Interviewer: The target is a bacterial four-helix bundle protein, with this sequence: MTLSIEVYRATSRFPVSERYGLTSQVRRAAVSVPSNIAEGFGREDTPDMLRFFRIARGSLFELRTQLLIARKLEFLPADDAPTELIEETDRVLQALIRSLQPDKPRPRHDKHPATTIELEVP

The starting design is an 87-residue minibinder: SSFSSVLFFLMIQLRALIPLLRQYKKAIKKLKKAKKDSDDDDDDDDDDIKKKKKKIKKLAKINHKLSKKILKTLEKVKEAKEKKKKQ

Here is the predicted structure of the unmutated complex.
């Protein structure tokens, strides 16, 4: 149920030269993902929800890159399960974002209001 | 290692969250399909229109319940962090 305090203590074992670099970036991204998903679901307005979900995806992209670097530097064991889980989370978020977006107007039948906010397509 | 510990906590959160997000996406798709079917039937009488409105309302209520369940799951993680800081 409760997370172990001993696990947090172990995070101080990174090499000094990498401690404030890669580990700090990974910790920041790992907090940012669930936090921005929660912010999105706390909003009643769909454009606001999408904005936060896209921020969460950005943090997932950063985290995926950081895991790639960690693997090449041999900080990460051979097990790629964390990377696979991150990629699965991104695929689900991407699909959710597409499901929440309004339909795109057809070029020759542009009868819908033009003010629909359409952000980046995954 | 400390790097692995950060990832372990993230993995626990994501494993709990992914199925809820999938359920929410499916509910959104069902709601959109129900609205599209309602718009396509021009020969409907009043009873058919009432049936389609009732289905849309039911699907919207399911989406609302799933959204609350997702927030509750994420709130549990926040409460665990706050208890750790108070100790």
């Amino acid at each position: 149920m409760t997370l172990s305090i001993e696990v947090y203590r172990a995070t101080s074992r990174f090499p000094v030269s990498e401690r404030y670099g890669l580990t700090s970036q990974v910790r920041r991204a790992a907090v940012s993902v669930p936090s921005n998903i929660a912010e999105g679901f706390g909003r009643e307005d769909t454009p606001d929800m999408l904005r936060f979900f896209r921020i969460a995806r950005g943090s997932l992209f950063e985290l995926r890159t950081q895991l790639l670097i960690a693997r090449k530097l041999e900080f990460l064991p051979a097990d790629d399960a964390p990377t696979e889980l991150i990629e699965e989370t991104d695929r689900v978020l991407q699909a959710l974002i597409r499901s929440l977006q309004p339909d795109k107007p057809r070029p020759r039948h542009d009868k819908h209001p033009a003010t629909t906010i359409e952000l980046e397509v995954p | 290692s400390s790097f692995s510990s950060v990832l372990f906590f993230l993995m626990i959160q994501l494993r709990a969250l992914i199925p809820l997000l999938r359920q929410y996406k499916k509910a959104i798709k069902k709601l959109k399909k129900a609205k599209k079917d309602s718009d396509d039937d021009d020969d409907d009488d009043d009873d058919d229109i009432k049936k389609k409105k009732k289905k849309i309302k039911k699907l919207a209520k399911i989406n609302h319940k799933l959204s609350k369940k997702i927030l509750k799951t994420l709130e549990k993680v926040k409460e665990a962090k706050e208890k750790k800081k108070k100790q």

How does it sit on the target?

Designer: Its first helix makes most of the contact. Binder Phe3, Val6, Leu7, Leu10 and Met11 cover a largely hydrophobic patch that includes target Val26, Leu63 and Leu67. Further along, binder Leu14, Leu17, Ile18, Leu21 and Tyr24 meet a surface running from target Leu85 and Ile37 to Phe41 and Leu96, and binder Arg22 forms a salt bridge with target Glu88. The second helix rests against target Ile37, Ala38 and Phe41.

Every structure and binding effect here is computed, not measured. Each mutant is compared with the template, the best design up to that point.

Interviewer: What does D41A do, in the binder's loop?

Designer: Predicted affinity increases, and this mutant becomes the template. Neither aspartate nor alanine makes steady contact with the target, and binder Arg22 actually stops packing against target Glu88, so the contacts don't explain the gain. Removing a charge from an aspartate-rich stretch might ease repulsion within the binder.

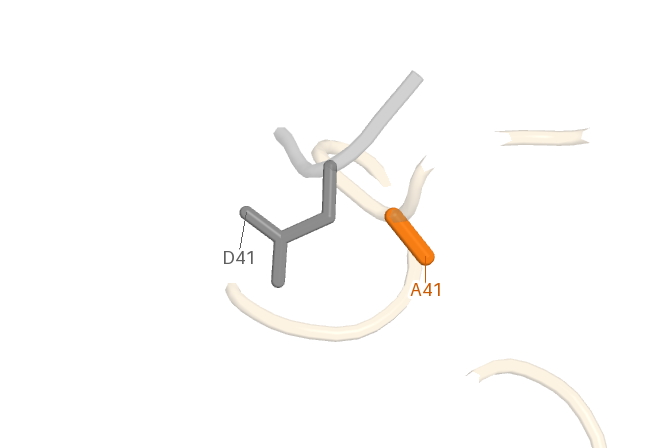
D41A, with the old binder laid onto the new pose and no target residue near enough to draw; close-ups show the old side chain in gray, the new in orange and target residues in blue. These views use one predicted model apiece and draw its polar contacts as dashes; the text follows the consensus of the predictions, so the two can differ.

Interviewer: And K25N, in the first helix?

Designer: Predicted affinity is essentially unchanged, so the template stays. Asparagine lies against target Ala95 and Leu96 just as lysine does, and binder Arg22 regains its packing with target Glu88. The positive charge at position 25 seems dispensable.

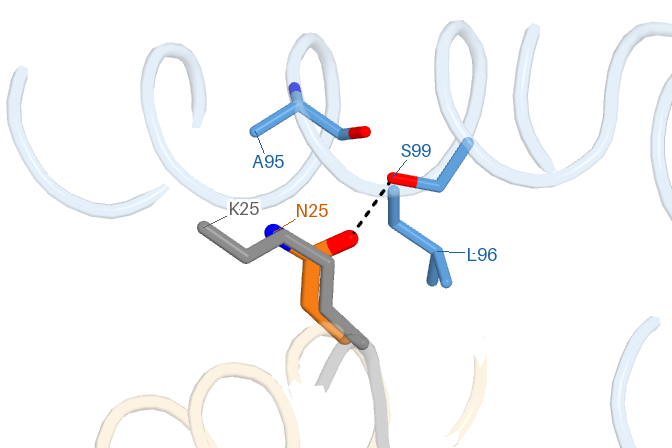
K25N beside target Ala95, Leu96 and Ser99.

Interviewer: How does R15W fare?

Designer: The modelled interface deteriorates sharply, and the template keeps arginine. That side chain lies along target Leu85, whereas tryptophan only grazes it. Binder Leu14 picks up target Ile86, without rescuing the mutant. A rigid ring system probably cannot follow this surface as a flexible chain can.

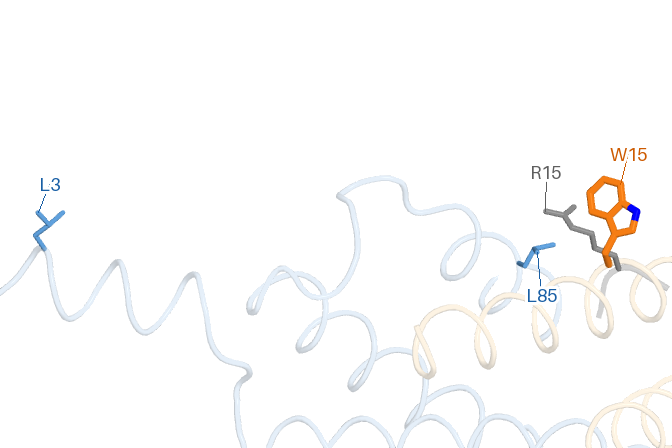
R15W with target Leu3 and Leu85.

Interviewer: What about K35L, toward the end of the first helix?

Designer: There is a large decrease in predicted affinity, so Lys35 stays. The lysine has no steady target contact, yet with leucine the binder cannot be placed with confidence. No lost lysine contact accounts for that; perhaps a hydrophobic residue here disturbs the binder's own fold.

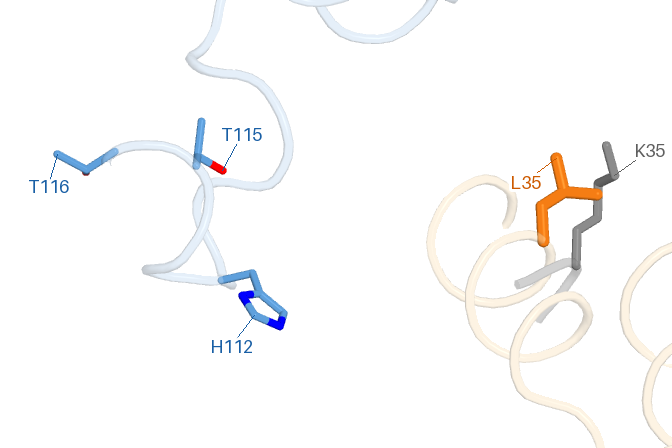
K35L with target His112, Thr115 and Thr116.

Interviewer: L14I exchanges one isomer for another. What happens?

Designer: Predicted affinity decreases steeply, and leucine is retained. Both residues touch target Leu85 and Thr89, so the partners alone don't explain it. Isoleucine branches nearer the backbone and is less favorable in a helix, which may spoil a closely fitted site.

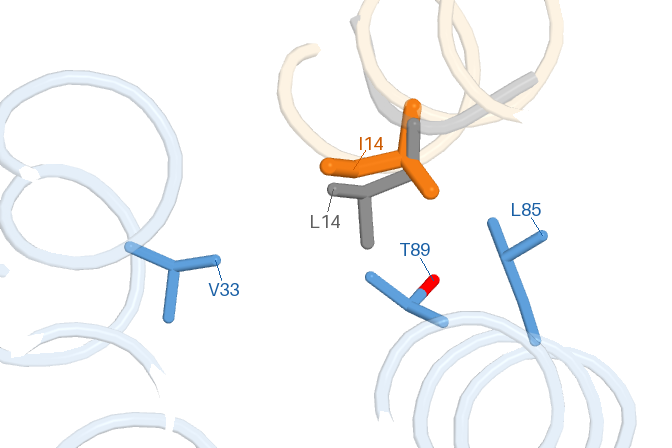
L14I among target Val33, Leu85 and Thr89.

Interviewer: In the second helix, what comes of K78L?

Designer: The modelled interface improves, and K78L joins D41A in the template. Lysine has no lasting contact with the target, while leucine settles against target Pro34, whose nonpolar ring is a natural partner for it. Elsewhere, binder Leu14 gains target Ile86, binder Leu21 gains target Ile37, and binder Ser67 hydrogen-bonds to the backbone of target Phe41. The added contact may help seat both helices.

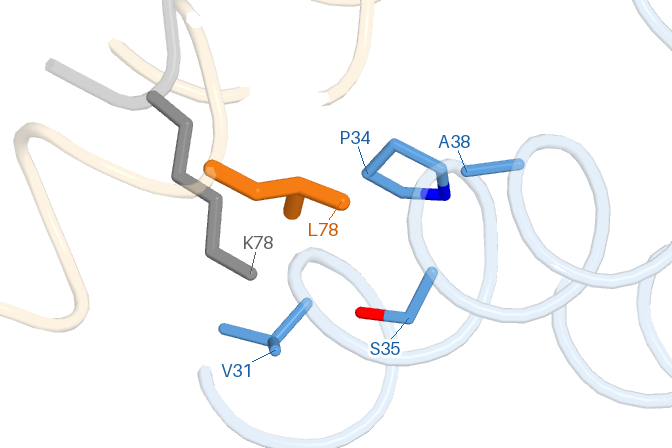
K78L near target Val31, Pro34, Ser35 and Ala38.

Interviewer: Back in the first helix, how about I18L?

Designer: It decreases predicted affinity, so Ile18 remains. Isoleucine touches target Leu85, Glu88 and Thr89; leucine keeps the latter two but trades Leu85 for Val92. Binder Leu21 also loses target Leu93, and the hydrogen bond from binder Ser67 disappears. The different branching appears to unsettle the surrounding fit.

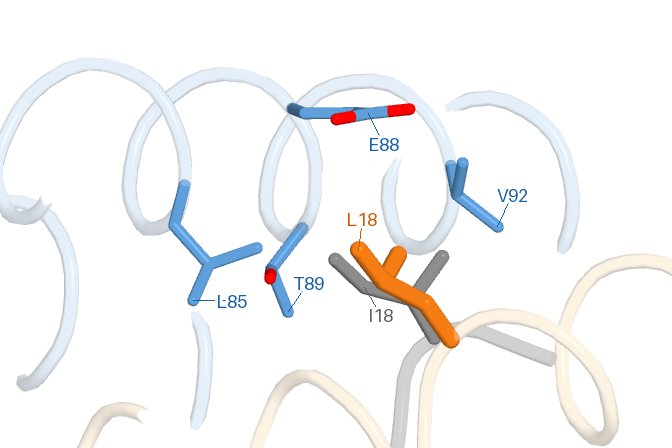
I18L against target Leu85, Glu88, Thr89 and Val92.

Interviewer: What does K25I give?

Designer: The modelled interface is about as good as before, and the template is unchanged. Isoleucine meets target Ala95 and Leu96, as lysine does. Binder Leu74 gains target Pro34, while binder Leu14 and Leu21 shed some packing. Extra hydrophobicity at position 25 brings no evident net benefit.

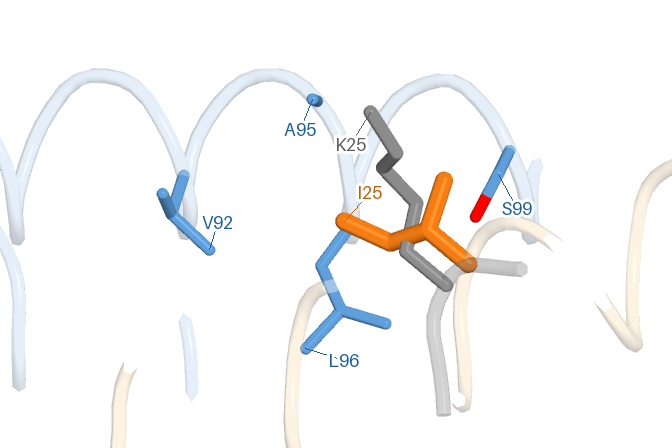
K25I alongside target Val92, Ala95, Leu96 and Ser99.

Interviewer: And the substitution K36N?

Designer: Predicted affinity decreases, and Lys36 is kept. Lysine holds no steady contact, and asparagine merely brushes target Asp103. At the helix's other end, binder Phe3 exchanges target Ala70 for Thr11, and binder Leu7 loses target Leu76. Asparagine is a poorer helix former, which could matter, though the link to those distant shifts is unclear.

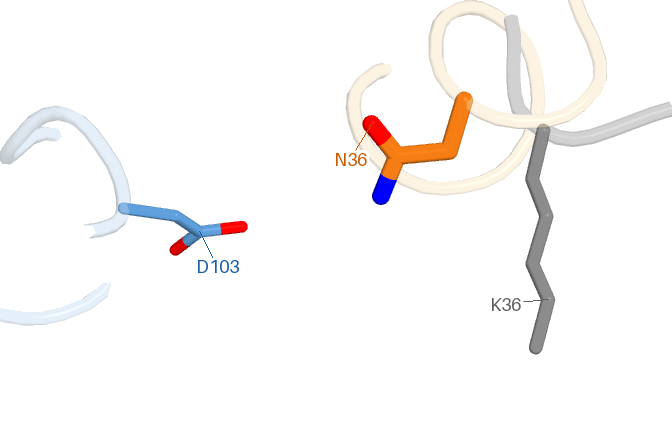
K36N near target Asp103.

Interviewer: What is the effect of N63M, in the second helix?

Designer: The modelled interface deteriorates, so the template keeps asparagine. Neither side chain engages the target steadily. Binder Leu21 loses target Ile37 and Leu93, and target Pro34 passes from binder Leu78 to Leu74. Methionine may alter how the binder's helices sit together while adding no target contact itself.

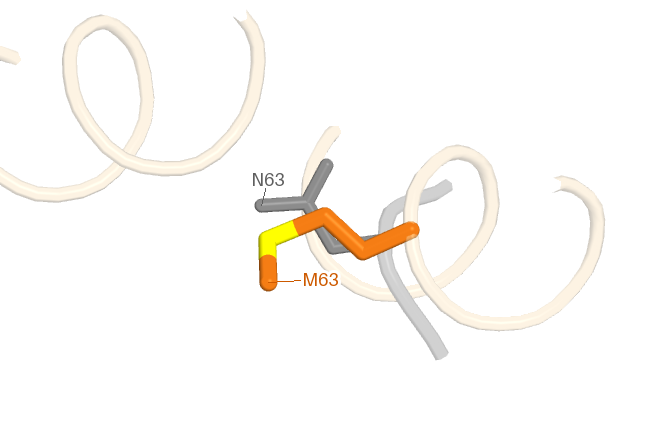
N63M, with no target residue close enough to be drawn.

Interviewer: How does I28V compare?

Designer: Predicted affinity holds about level, and the substitution is not carried forward. Valine, one carbon smaller, still reaches target Ser99 and Leu100. Binder Lys32 adds a hydrogen bond to the backbone of target Arg98, and binder Leu74 adds packing with target Phe41. Either branched side chain seems adequate here.

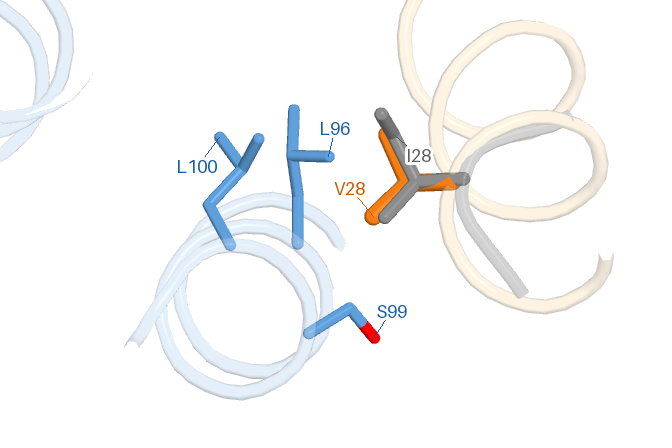
I28V beside target Leu96, Ser99 and Leu100.

Interviewer: What follows from L21Y?

Designer: A severe deterioration of the modelled interface; Leu21 stays. Leucine nestles among target Ile37, Phe41, Val92 and Leu93, while the tyrosine mutant has no reliable pose. That hydrophobic pocket probably lacks both room for the ring and a partner for its hydroxyl.

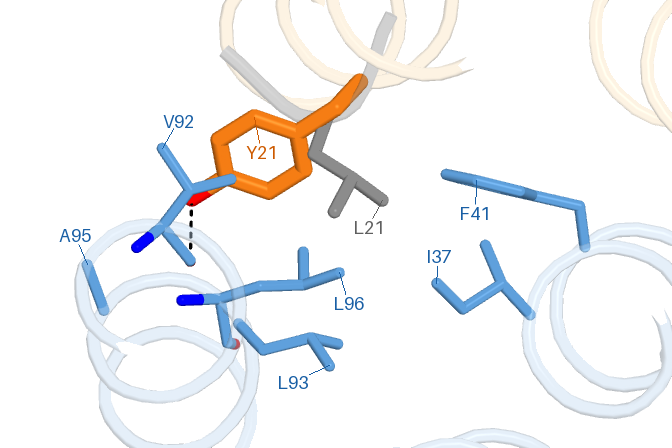
L21Y among target Ile37, Phe41, Val92, Leu93, Ala95 and Leu96.

Interviewer: What about L14R?

Designer: Predicted affinity decreases greatly, and the template again keeps leucine. It packs against target Leu85, Ile86 and Thr89, but with arginine no trustworthy binding arrangement emerges. Burying a charge there is likely to be costly. Taken with L14I, this suggests the site needs leucine's shape as well as its nonpolar character.

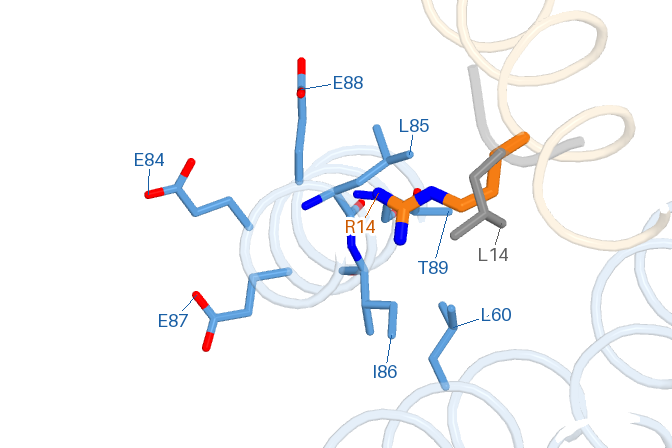
L14R laid onto the earlier design's pose, with target Leu60 and the stretch from Glu84 to Thr89.

Interviewer: And L17A?

Designer: The modelled interface deteriorates drastically, so Leu17 is retained. Leucine rests on target Ile37, and with alanine the binder's placement becomes uncertain. A methyl group presumably leaves a hollow in the middle of the hydrophobic face. A short list of partners need not mean a minor role.

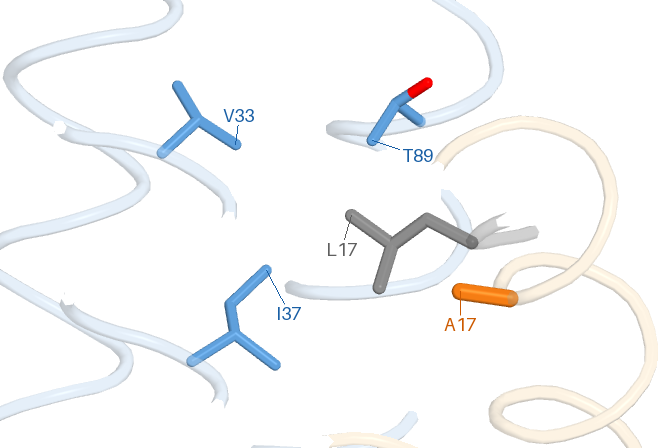
L17A laid onto the earlier design's pose, with target Val33, Ile37 and Thr89.

Interviewer: In the second helix, what does L71Q do?

Designer: Predicted affinity increases, and the template now carries L71Q along with D41A and K78L. Leucine touches target Ala38 and Phe41; glutamine keeps Phe41 and moves from Ala38 to Gly42. Binder Phe3 also gains target Phe75. Glycine leaves the nearby backbone exposed, so a side chain with a nonpolar stem and polar tip may suit this edge, although glutamine shows no hydrogen bond to the target.

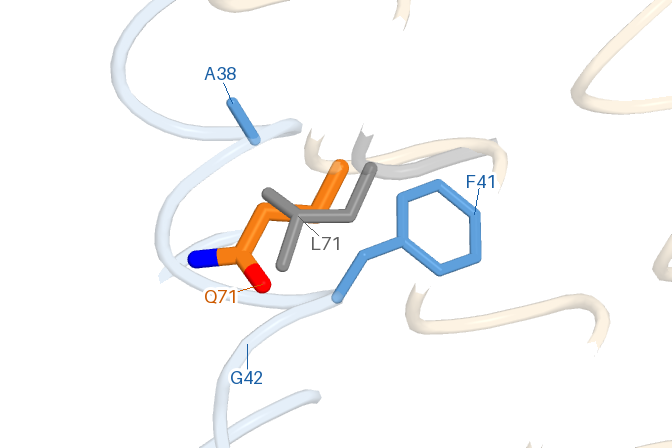
L71Q next to target Ala38, Phe41 and Gly42.

Interviewer: How does I18L behave on this template?

Designer: Once again predicted affinity decreases, and isoleucine stays. Here it touches target Glu88 and Thr89, and leucine keeps both while adding Val92. The contacts don't account for the loss, but the same outcome on both templates suggests that isoleucine's shape fits better.

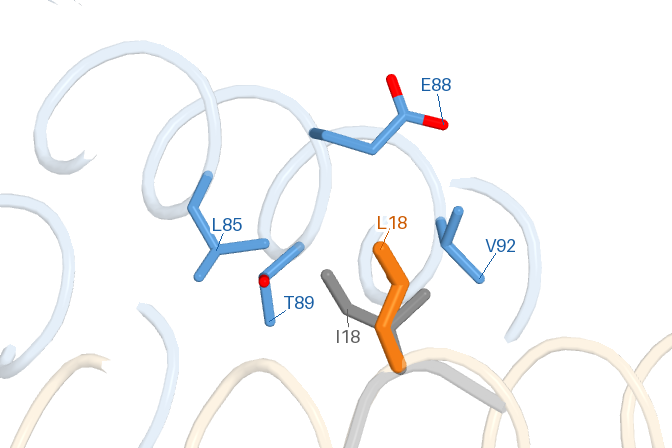
I18L on the updated template, with target Leu85, Glu88, Thr89 and Val92.

Interviewer: What happens with K25A?

Designer: The modelled interface deteriorates, leaving lysine in place. Alanine still touches target Ala95 and Leu96, but the start of the helix rearranges. Binder Phe3 loses target Ala70 and Phe75, and binder Val6 loses target Thr23, while binder Phe3, Leu7 and Phe8 pick up target Thr11, Val7 and Ser4, respectively. Since asparagine and isoleucine are tolerated on earlier templates, position 25 may simply need more bulk than a methyl group.

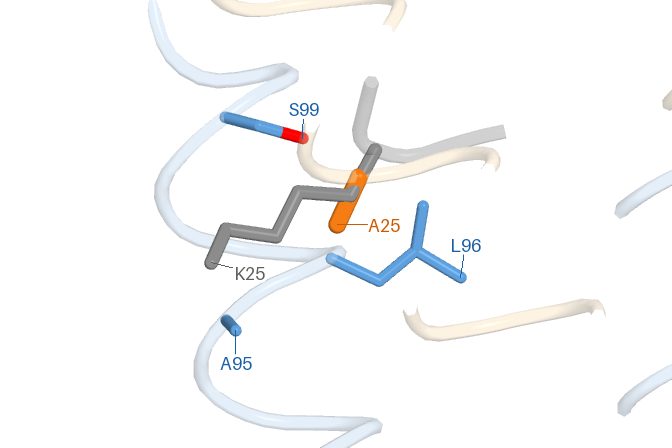
K25A beside target Ala95, Leu96 and Ser99.

Interviewer: And Y24R?

Designer: Predicted affinity decreases sharply, so Tyr24 remains. Tyrosine lies against target Phe41, Met49 and Leu96, whereas the arginine mutant yields no dependable pose. A flexible, charged chain is probably a poor replacement for an aromatic ring among those nonpolar neighbors.

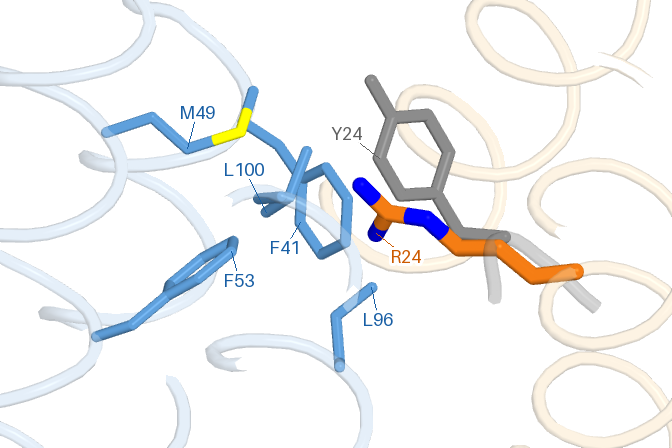
Y24R laid onto the earlier design's pose, with target Phe41, Met49, Phe53, Leu96 and Leu100.

Interviewer: Which design comes out best overall?

Designer: The one combining D41A, L71Q and K78L. Its predicted affinity increases greatly over the start, and its interface is modelled with confidence. Its sequence is: SSFSSVLFFLMIQLRALIPLLRQYKKAIKKLKKAKKDSDDADDDDDDDIKKKKKKIKKLAKINHKLSKKIQKTLEKVLEAKEKKKKQ

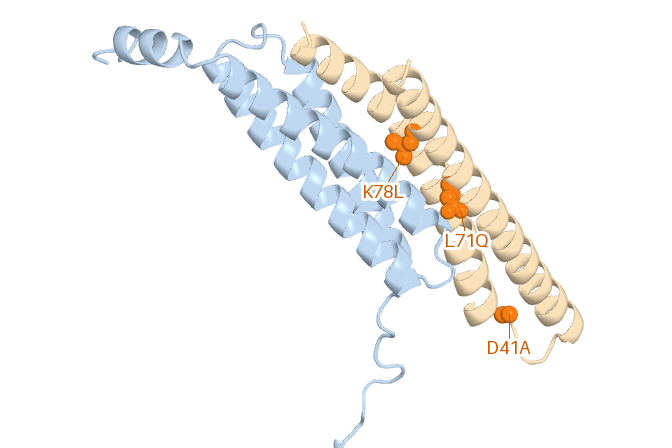
The whole final complex, with the target in pale blue, the binder in pale orange and the side chains that differ from the start as orange spheres.

Interviewer: So what does this target want from a binder?

Designer: The predictions favor a long, closely fitted hydrophobic face on the first helix. That means binder Leu14 against target Leu85, Ile86 and Thr89, Leu17 on target Ile37, Ile18 on target Thr89, Leu21 in the pocket by target Phe41 and Val92, and aromatic Tyr24 beside target Met49 and Leu96. Binder Phe3, Val6, Leu7, Leu10 and Met11 extend that face, though no substitution tests them.

Around it, they favor arginine over tryptophan at binder position 15, something larger than alanine at 25, and isoleucine or valine at 28. On the second helix, they prefer leucine at 78 against target Pro34 and glutamine at 71 by target Phe41 and Gly42. The best model also has untested salt bridges from binder Arg22, Lys32 and Lys68 to target Glu88, Asp103 and Glu44, respectively.

Away from direct contact, the predictions favor alanine at binder position 41 and leaving Lys35, Lys36 and Asn63 alone. Above all, they argue against putting charge into the hydrophobic face, overfilling or hollowing it, or treating leucine and isoleucine as interchangeable.